The target is a DUF465 domain-containing protein from Enterococcus.

Target sequence: MNKECLSKQELMKQLGQFTPAEKKEIREYLQRKNPLLFRKFERMKHDLYRLESRRVQCEIENNEKELGLLNDKILLKKEDFLELLLAIRKKRG

Starting binder sequence: SALKKILEKLLKLMSKNDDNNAEEFEKLIEKLREKVGDEKAAKIVKRLKEIYKELFGDEEEEEQ

Predicted structure:
Amino acid sequence: MNKECLSKQELMKQLGQFTPAEKKEIREYLQRKNPLLFRKFERMKHDLYRLESRRVQCEIENNEKELGLLNDKILLKKEDFLELLLAIRKKRG
Amino acid sequence: SALKKILEKLLKLMSKNDDNNAEEFEKLIEKLREKVGDEKAAKIVKRLKEIYKELFGDEEEEEQ
């Protein structure tokens, strides 16, 4: 309840509003200014990719129990990713 | 298990922008078709491409 969970569609909308160009600028900024946070940024993208792929596998296998858990993990990870993007945008501007 | 390994390899190849990977990519898709059928394989590949694009923006990103 600590974030406005009422707008899960809003989370996806805000993530989608970061253009590829801005994401590239954020990545390059982190690579130069904060290498530790850069590794976290890259790891978060790879973790999401692995989770989404596992979700696809679970859908094929009809594994409803793991699907529920994966959906929750993916949502939380996407929220963390958005928070990082917003924080860097603020620091740059 | 075999399906999981195929998917992991596809993910790795999708993150690379190398023309030499196209042949290996097609071989993995063929193996996927053997495991799950042509229709499911096409849906899986489409979803993996969509997920990759969403996370890494354009396919022009450097591999890292």

All structures and binding effects described here are computed predictions, not measurements.

Problem: Binder Leu7, in helix 1, rests against target Gln57. What does p.Leu7Met do?

Solution: The modelled interaction gets stronger, and this design becomes the incumbent, the best so far and the base for further swaps. Met7 touches target Val56 as well as Gln57, probably because its flexible chain reaches farther.

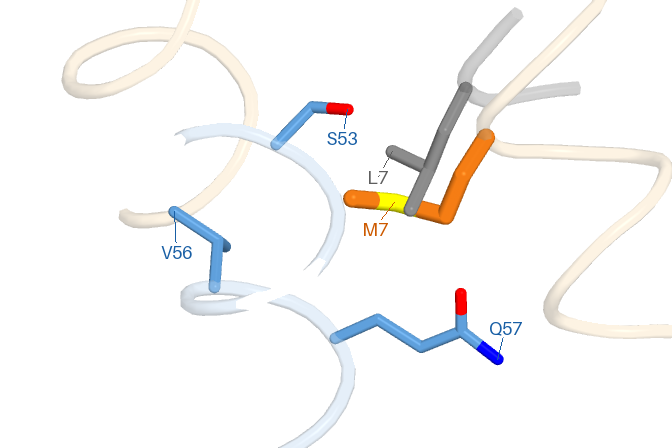
The p.Leu7Met swap, old side chain gray and new orange, with target Ser53, Val56 and Gln57 in blue. Each close-up shows one of several predicted models, with close polar atoms joined by dashes; a bond that most other predictions lack is treated as absent in the text.

Problem: Binder Glu8 and Asp38 have no lasting target contact. Do p.Glu8Thr and p.Asp38Pro matter?

Solution: The pair is predicted to be harmless but brings no gain, so the incumbent stays. Neither new residue engages the target, which likely explains this.

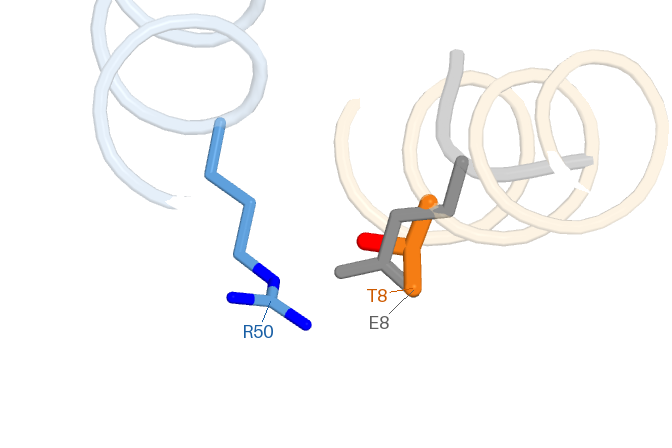
The p.Glu8Thr swap with target Arg50.

Problem: Binder Lys4 now touches target Gln57, while Lys12 has no steady partner. What if p.Lys4Glu and p.Lys12Glu reverse both charges?

Solution: The modelled interaction is essentially unchanged, and neither swap is kept. Glu4 still meets target Gln57 and Glu12 stays free, so these charges seem unimportant in this pose.

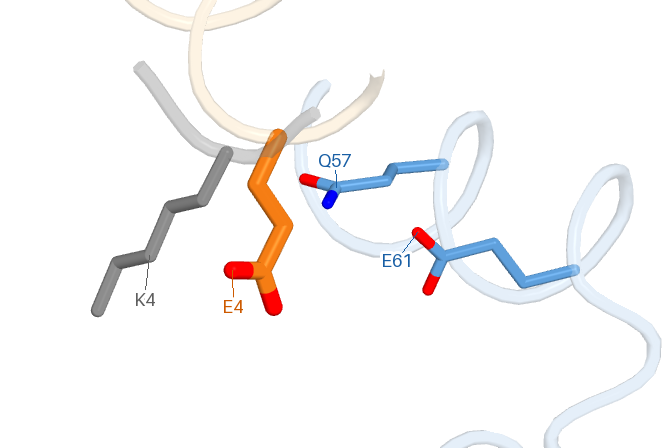
The p.Lys4Glu swap with target Gln57 and Glu61.

Problem: Binder Phe56, in helix 3, lies against target Lys45, His46 and Tyr49, and binder Asp58 forms a salt bridge with that lysine. How do p.Phe56Gln and p.Asp58Tyr fare?

Solution: This design is expected to be a weaker binder. Neither replacement holds a target contact, so lost aromatic packing, lost charge pairing or both may be responsible.

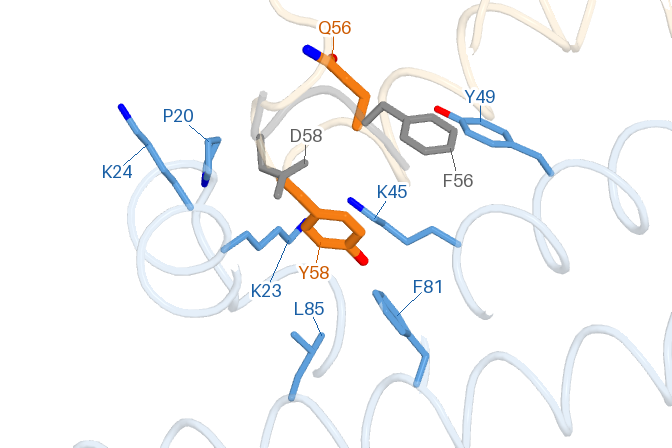
Swaps p.Phe56Gln and p.Asp58Tyr with target Lys23, Lys45, Tyr49 and Phe81.

Problem: Binder Met7 contacts target Val56 and Gln57, Ile44 meets target Val56 and Ile60, Glu54 grazes target Lys23, and Leu55 sits on target Leu48 and Tyr49. What follows from p.Met7Asn, p.Ile44Lys, p.Glu54Tyr and p.Leu55Trp?

Solution: The modelled interaction gets weaker. Lys44 and Trp55 add hydrogen bonds to target Gln57 and Glu52 respectively, but Asn7 only skims the surface. Polar residues may cover the hydrophobic patch around target Val56 poorly, though no swap is isolated.

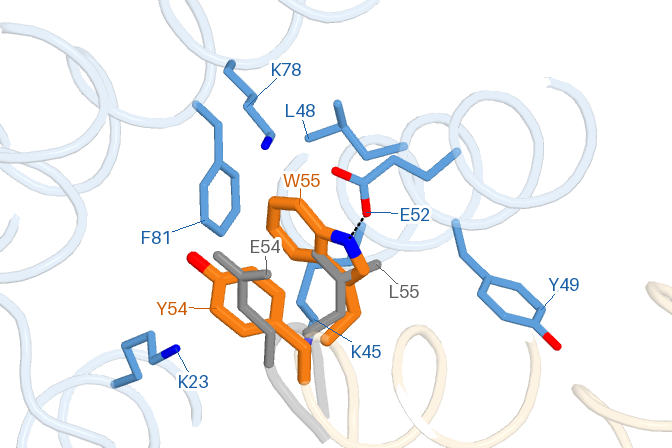
Swaps p.Leu55Trp and p.Glu54Tyr with target Lys23, Leu48, Tyr49 and Glu52.

Problem: Binder Lys4 touches target Gln57, Phe56 covers target Lys45, His46 and Tyr49, and binder Glu8 and Lys9 are free. What about p.Lys4Glu, p.Glu8Thr, p.Lys9Arg and p.Phe56Met?

Solution: The result is expected to be a stronger binder and becomes the incumbent. The binder shifts: Thr8 hydrogen-bonds to target Ser53, Glu4 lies along target Arg50, Ser53 and Arg54, and Met56 makes only glancing contacts. The swaps at 4 and 8 appeared in neutral designs earlier, so removing the ring at 56 may permit a pose that uses them.

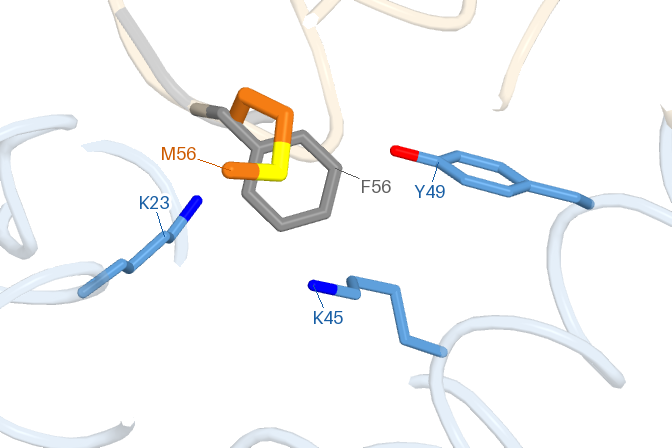
The p.Phe56Met swap, old binder overlaid on the new pose, with target Lys23, Lys45 and Tyr49.

Problem: Binder Lys12 now brushes target Tyr49, and binder Lys53 has no steady partner. What do p.Lys12Glu and p.Lys53Gln bring?

Solution: The pair is predicted to be advantageous, and both join the incumbent. Glu12 hydrogen-bonds to target His46 and leans on target Tyr49, while Met56 settles against target Lys23 and Phe41. Gln53 stays free, so Glu12 is the likelier contributor, perhaps brought within reach by the shifted pose.

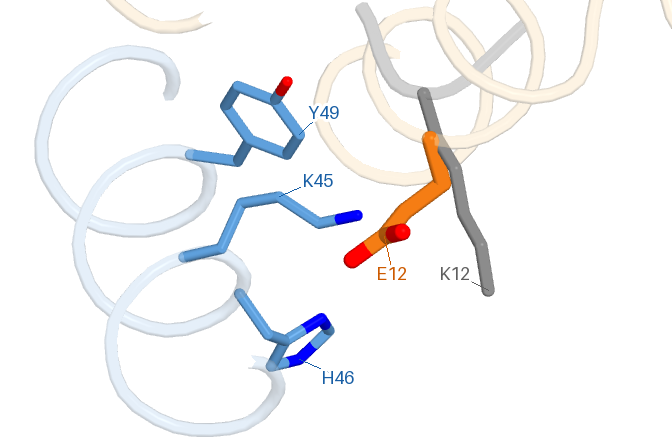
The p.Lys12Glu swap with target Lys45, His46 and Tyr49.

Problem: Binder Ile29, in helix 2, makes no stable target contact. Does p.Ile29Val change anything?

Solution: The swap is predicted to be tolerated, without benefit, and is not kept. Val29 is also off the interface, where a lost methyl group probably matters little.

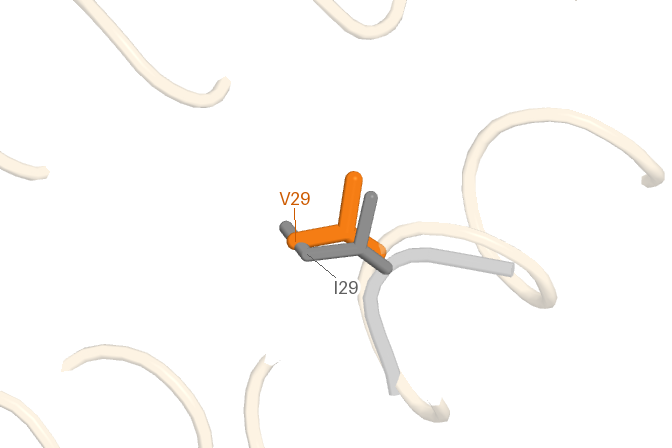
The p.Ile29Val swap, with no target residue near enough to draw.

Problem: Binder Asp19, also in helix 2, lacks a target partner. What does p.Asp19Lys do?

Solution: The modelled interaction stays about level, and the incumbent remains. Lys19 seems too distant for the target to feel the reversed charge.

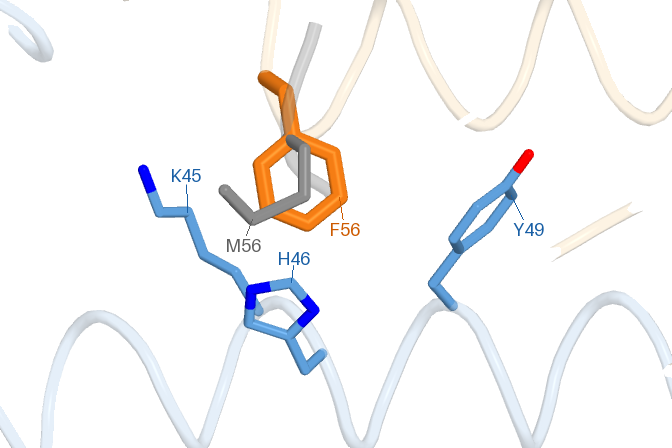
The p.Asp19Lys swap, with no target residue in range.

Problem: Binder Thr8 bonds to target Ser53, Lys40 grazes target Ile60, Ile44 covers target Val56 and Ile60, and Met56 meets target Lys23, Phe41 and Lys45. How do p.Thr8Glu, p.Lys40Gln, p.Ile44Val and p.Met56Phe fare?

Solution: Together they are predicted to be very damaging. Gln40 and Val44 keep the same partners, but Glu8 disengages and Phe56 resumes its original contacts. The binder appears to slip toward its earlier pose, giving up hydrogen bonds to target Ser53 and Gln57.

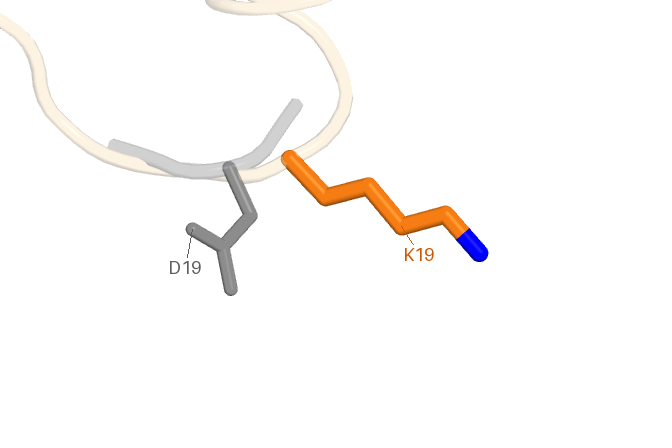
The p.Met56Phe swap, old binder overlaid on the new pose, with target Lys45, His46 and Tyr49.

Problem: Binder Leu55 nestles among target Lys45, Leu48, Tyr49 and Phe81, with a backbone hydrogen bond to target Lys23. What is the effect of p.Leu55Trp alone?

Solution: The design is expected to be a much weaker binder. Trp55 keeps the backbone bond and trades target Lys45 for Lys78, while binder Met56 loses target Lys23 and Phe41. The bulky indole probably dislodges its neighbour.

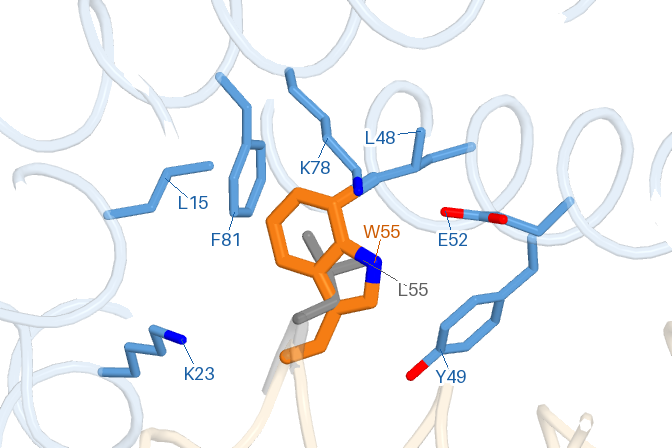
The p.Leu55Trp swap with target Lys23, Leu48, Tyr49, Lys78 and Phe81.

Problem: Binder Glu4 touches target Ser53 and Arg54, Glu12 bonds to target His46, Lys40 skims target Ile60, and Ile44 covers target Val56 and Ile60. What comes of p.Glu4Gln, p.Glu12Asn, p.Lys40Ile and p.Ile44Tyr?

Solution: The modelled interaction gets far weaker. Ile40 and Tyr44 both contact target Ile60, but the pose moves, Asn12 comes free and Thr8 loses its backbone bond with target Ser53. Extra packing from helix 3 apparently cannot offset the losses in helix 1.

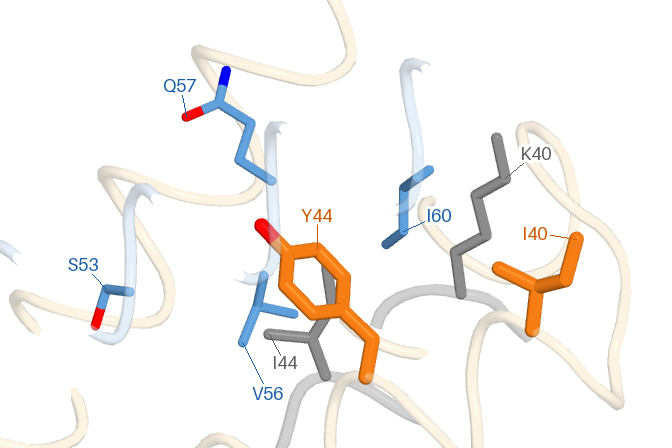
Swaps p.Ile44Tyr and p.Lys40Ile with target Val56, Gln57 and Ile60.

Problem: Binder Ile51 touches target Glu52, Glu54 pairs with target Lys78, Leu55 sits by target Leu48, and Met56 meets target Phe41. What happens with p.Ile51Tyr, p.Glu54Trp, p.Leu55Met and p.Met56Tyr?

Solution: The set is predicted to be very harmful. The binder cannot be placed reliably, so no contacts explain the result, though crowding by the new rings is plausible.

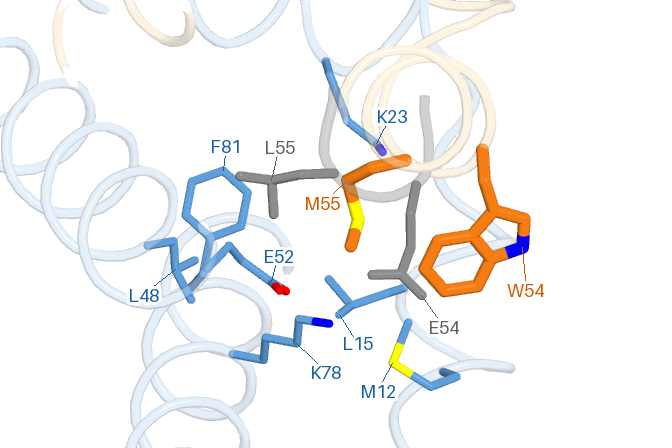
Swaps p.Leu55Met and p.Glu54Trp, overlaid on the earlier pose, with target Met12, Leu48, Lys78 and Phe81.

Problem: Binder Leu3 touches target Gln57, Glu12 bonds to target His46, Ile44 covers target Val56 and Ile60, and Leu55 contacts target Lys45, Leu48, Tyr49 and Phe81. What about p.Leu3Glu, p.Glu12Gln, p.Ile44Leu and p.Leu55Tyr?

Solution: A much weaker binder is expected. Gln12 retains the bond and Tyr55 adds one to target Glu52, but Tyr55 leaves target Lys45, Tyr49 and Phe81, and Leu44 leaves target Val56. Lost nonpolar packing likely outweighs the polar gain.

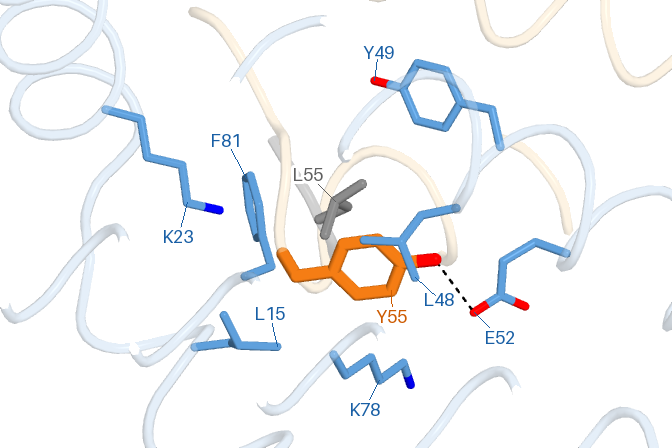
The p.Leu55Tyr swap with target Leu48, Tyr49, Glu52 and Lys78.

Problem: Binder Ala2 is free, Thr8 and Glu12 bond to target Ser53 and His46 respectively, and Met56 meets target Lys23, Phe41 and Lys45. How do p.Ala2Lys, p.Thr8Glu, p.Glu12Arg and p.Met56Phe compare?

Solution: The modelled interaction gets much weaker. Glu8 lacks threonine's side-chain bond, Arg12 brings positive charge near target Arg50, and Phe56 misses target Lys23 and Phe41. Any of these could contribute.

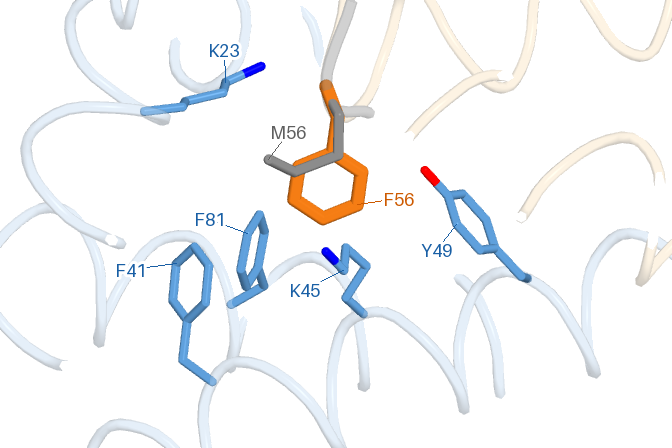
The p.Met56Phe swap with target Lys23, Phe41, Lys45, Tyr49 and Phe81.

Problem: Binder Leu55 lies by target Leu48 and Phe81, and Met56 by target Lys23, Phe41 and Lys45. What do p.Leu55Ile and p.Met56Asp do?

Solution: The pair is predicted to be harmful. Ile55 keeps leucine's partners, while Asp56 gains a salt bridge to target Lys45 and a hydrogen bond to target Tyr49. These may not repay the loss of methionine's packing on target Lys23 and Phe41.

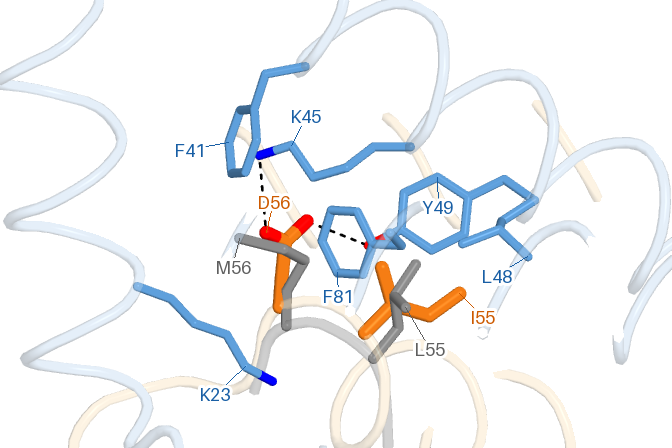
Swaps p.Leu55Ile and p.Met56Asp with target Phe41, Lys45, Leu48 and Tyr49.

Problem: Binder Met56 reaches target Lys23, Phe41 and Lys45. How does p.Met56Trp fare by itself?

Solution: This swap is predicted to be highly damaging. Trp56 gains target Phe81 and a hydrogen bond to target Tyr49 but loses target Phe41, suggesting that a slim, flexible chain fits better than a rigid ring.

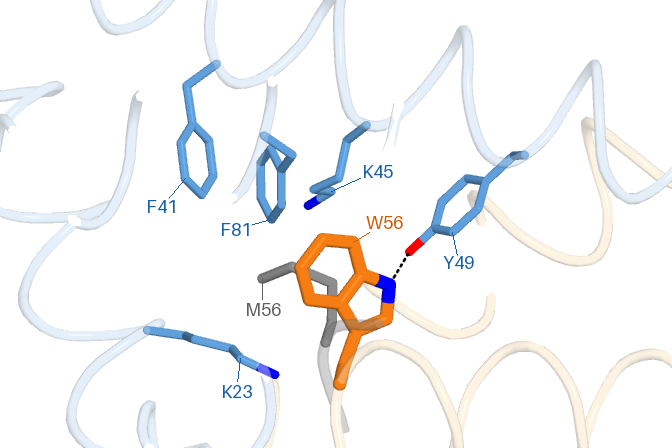
The p.Met56Trp swap with target Phe41, Lys45, Tyr49 and Phe81.

Problem: Binder Ser15 lightly touches target Lys45 and Tyr49, and binder Tyr52 grazes the same tyrosine. What follows from p.Ser15Asp and p.Tyr52Ile?

Solution: The design is expected to be a weaker binder. Both new residues press against target Tyr49, and Asp15 forms a salt bridge with target Lys45. These gains do not explain the result, though repulsion between Asp15 and target Glu42 might.

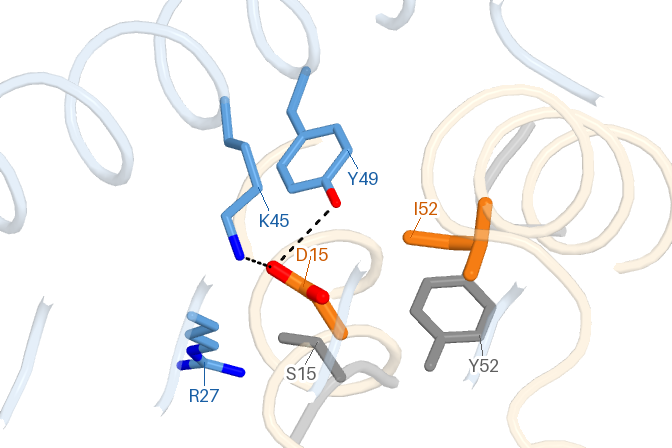
Swaps p.Ser15Asp and p.Tyr52Ile with target Arg27, Lys45 and Tyr49.

Problem: Binder Leu3 touches target Gln57, Glu4 meets target Ser53 and Arg54, Glu12 bonds to target His46, and Ile51 rests on target Glu52. What comes of p.Leu3Asn, p.Glu4His, p.Glu12Met and p.Ile51Ala?

Solution: The modelled interaction gets far weaker. His4 and Ala51 keep the same partners, but Met12 makes no hydrogen bond, Asn3 scarcely reaches target Gln57, and binder Ser1 loses its bond to that glutamine. Helix 1 is probably less well anchored.

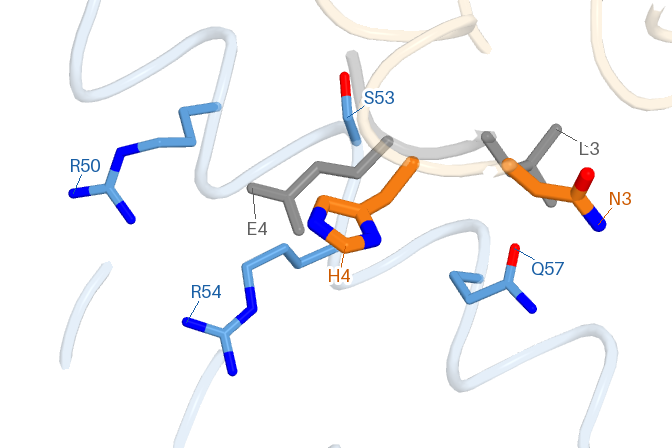
Swaps p.Glu4His and p.Leu3Asn with target Arg50, Ser53, Arg54 and Gln57.

The best design carries p.Lys4Glu, p.Leu7Met, p.Glu8Thr, p.Lys9Arg, p.Lys12Glu, p.Lys53Gln and p.Phe56Met. It has a confidently modelled interface and is expected to be a much stronger binder than the start.

Final binder sequence: SALEKIMTRLLELMSKNDDNNAEEFEKLIEKLREKVGDEKAAKIVKRLKEIYQELMGDEEEEEQ

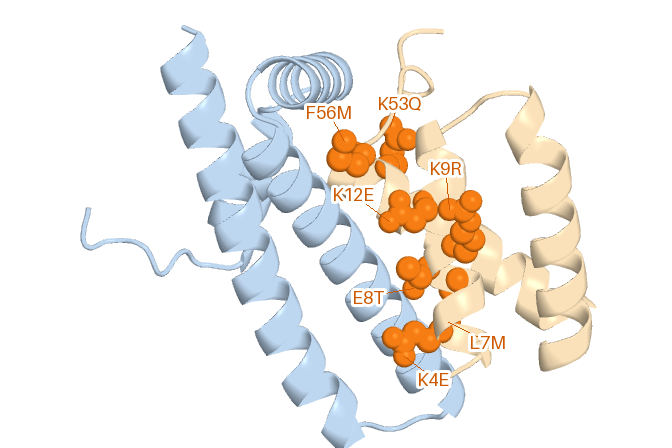
The final complex, target pale blue and binder pale orange, with changed side chains as orange spheres.

In binder helix 1, the predictions favor methionine at 7 against target Val56 and Gln57, threonine at 8 bonding to target Ser53, and glutamate at 12 bonding to target His46, though only the methionine is tested alone. In helix 3 they favor nonaromatic hydrophobic side chains: isoleucine at 44 on target Val56 and Ile60, leucine at 55 among target Leu48, Tyr49 and Phe81, and methionine at 56 reaching target Lys23 and Phe41.

The predictions argue most clearly against tryptophan at binder positions 55 and 56. Combined swaps also suggest avoiding other rings there, losing the helix 1 hydrogen bonds, or trading nonpolar packing for a new polar contact.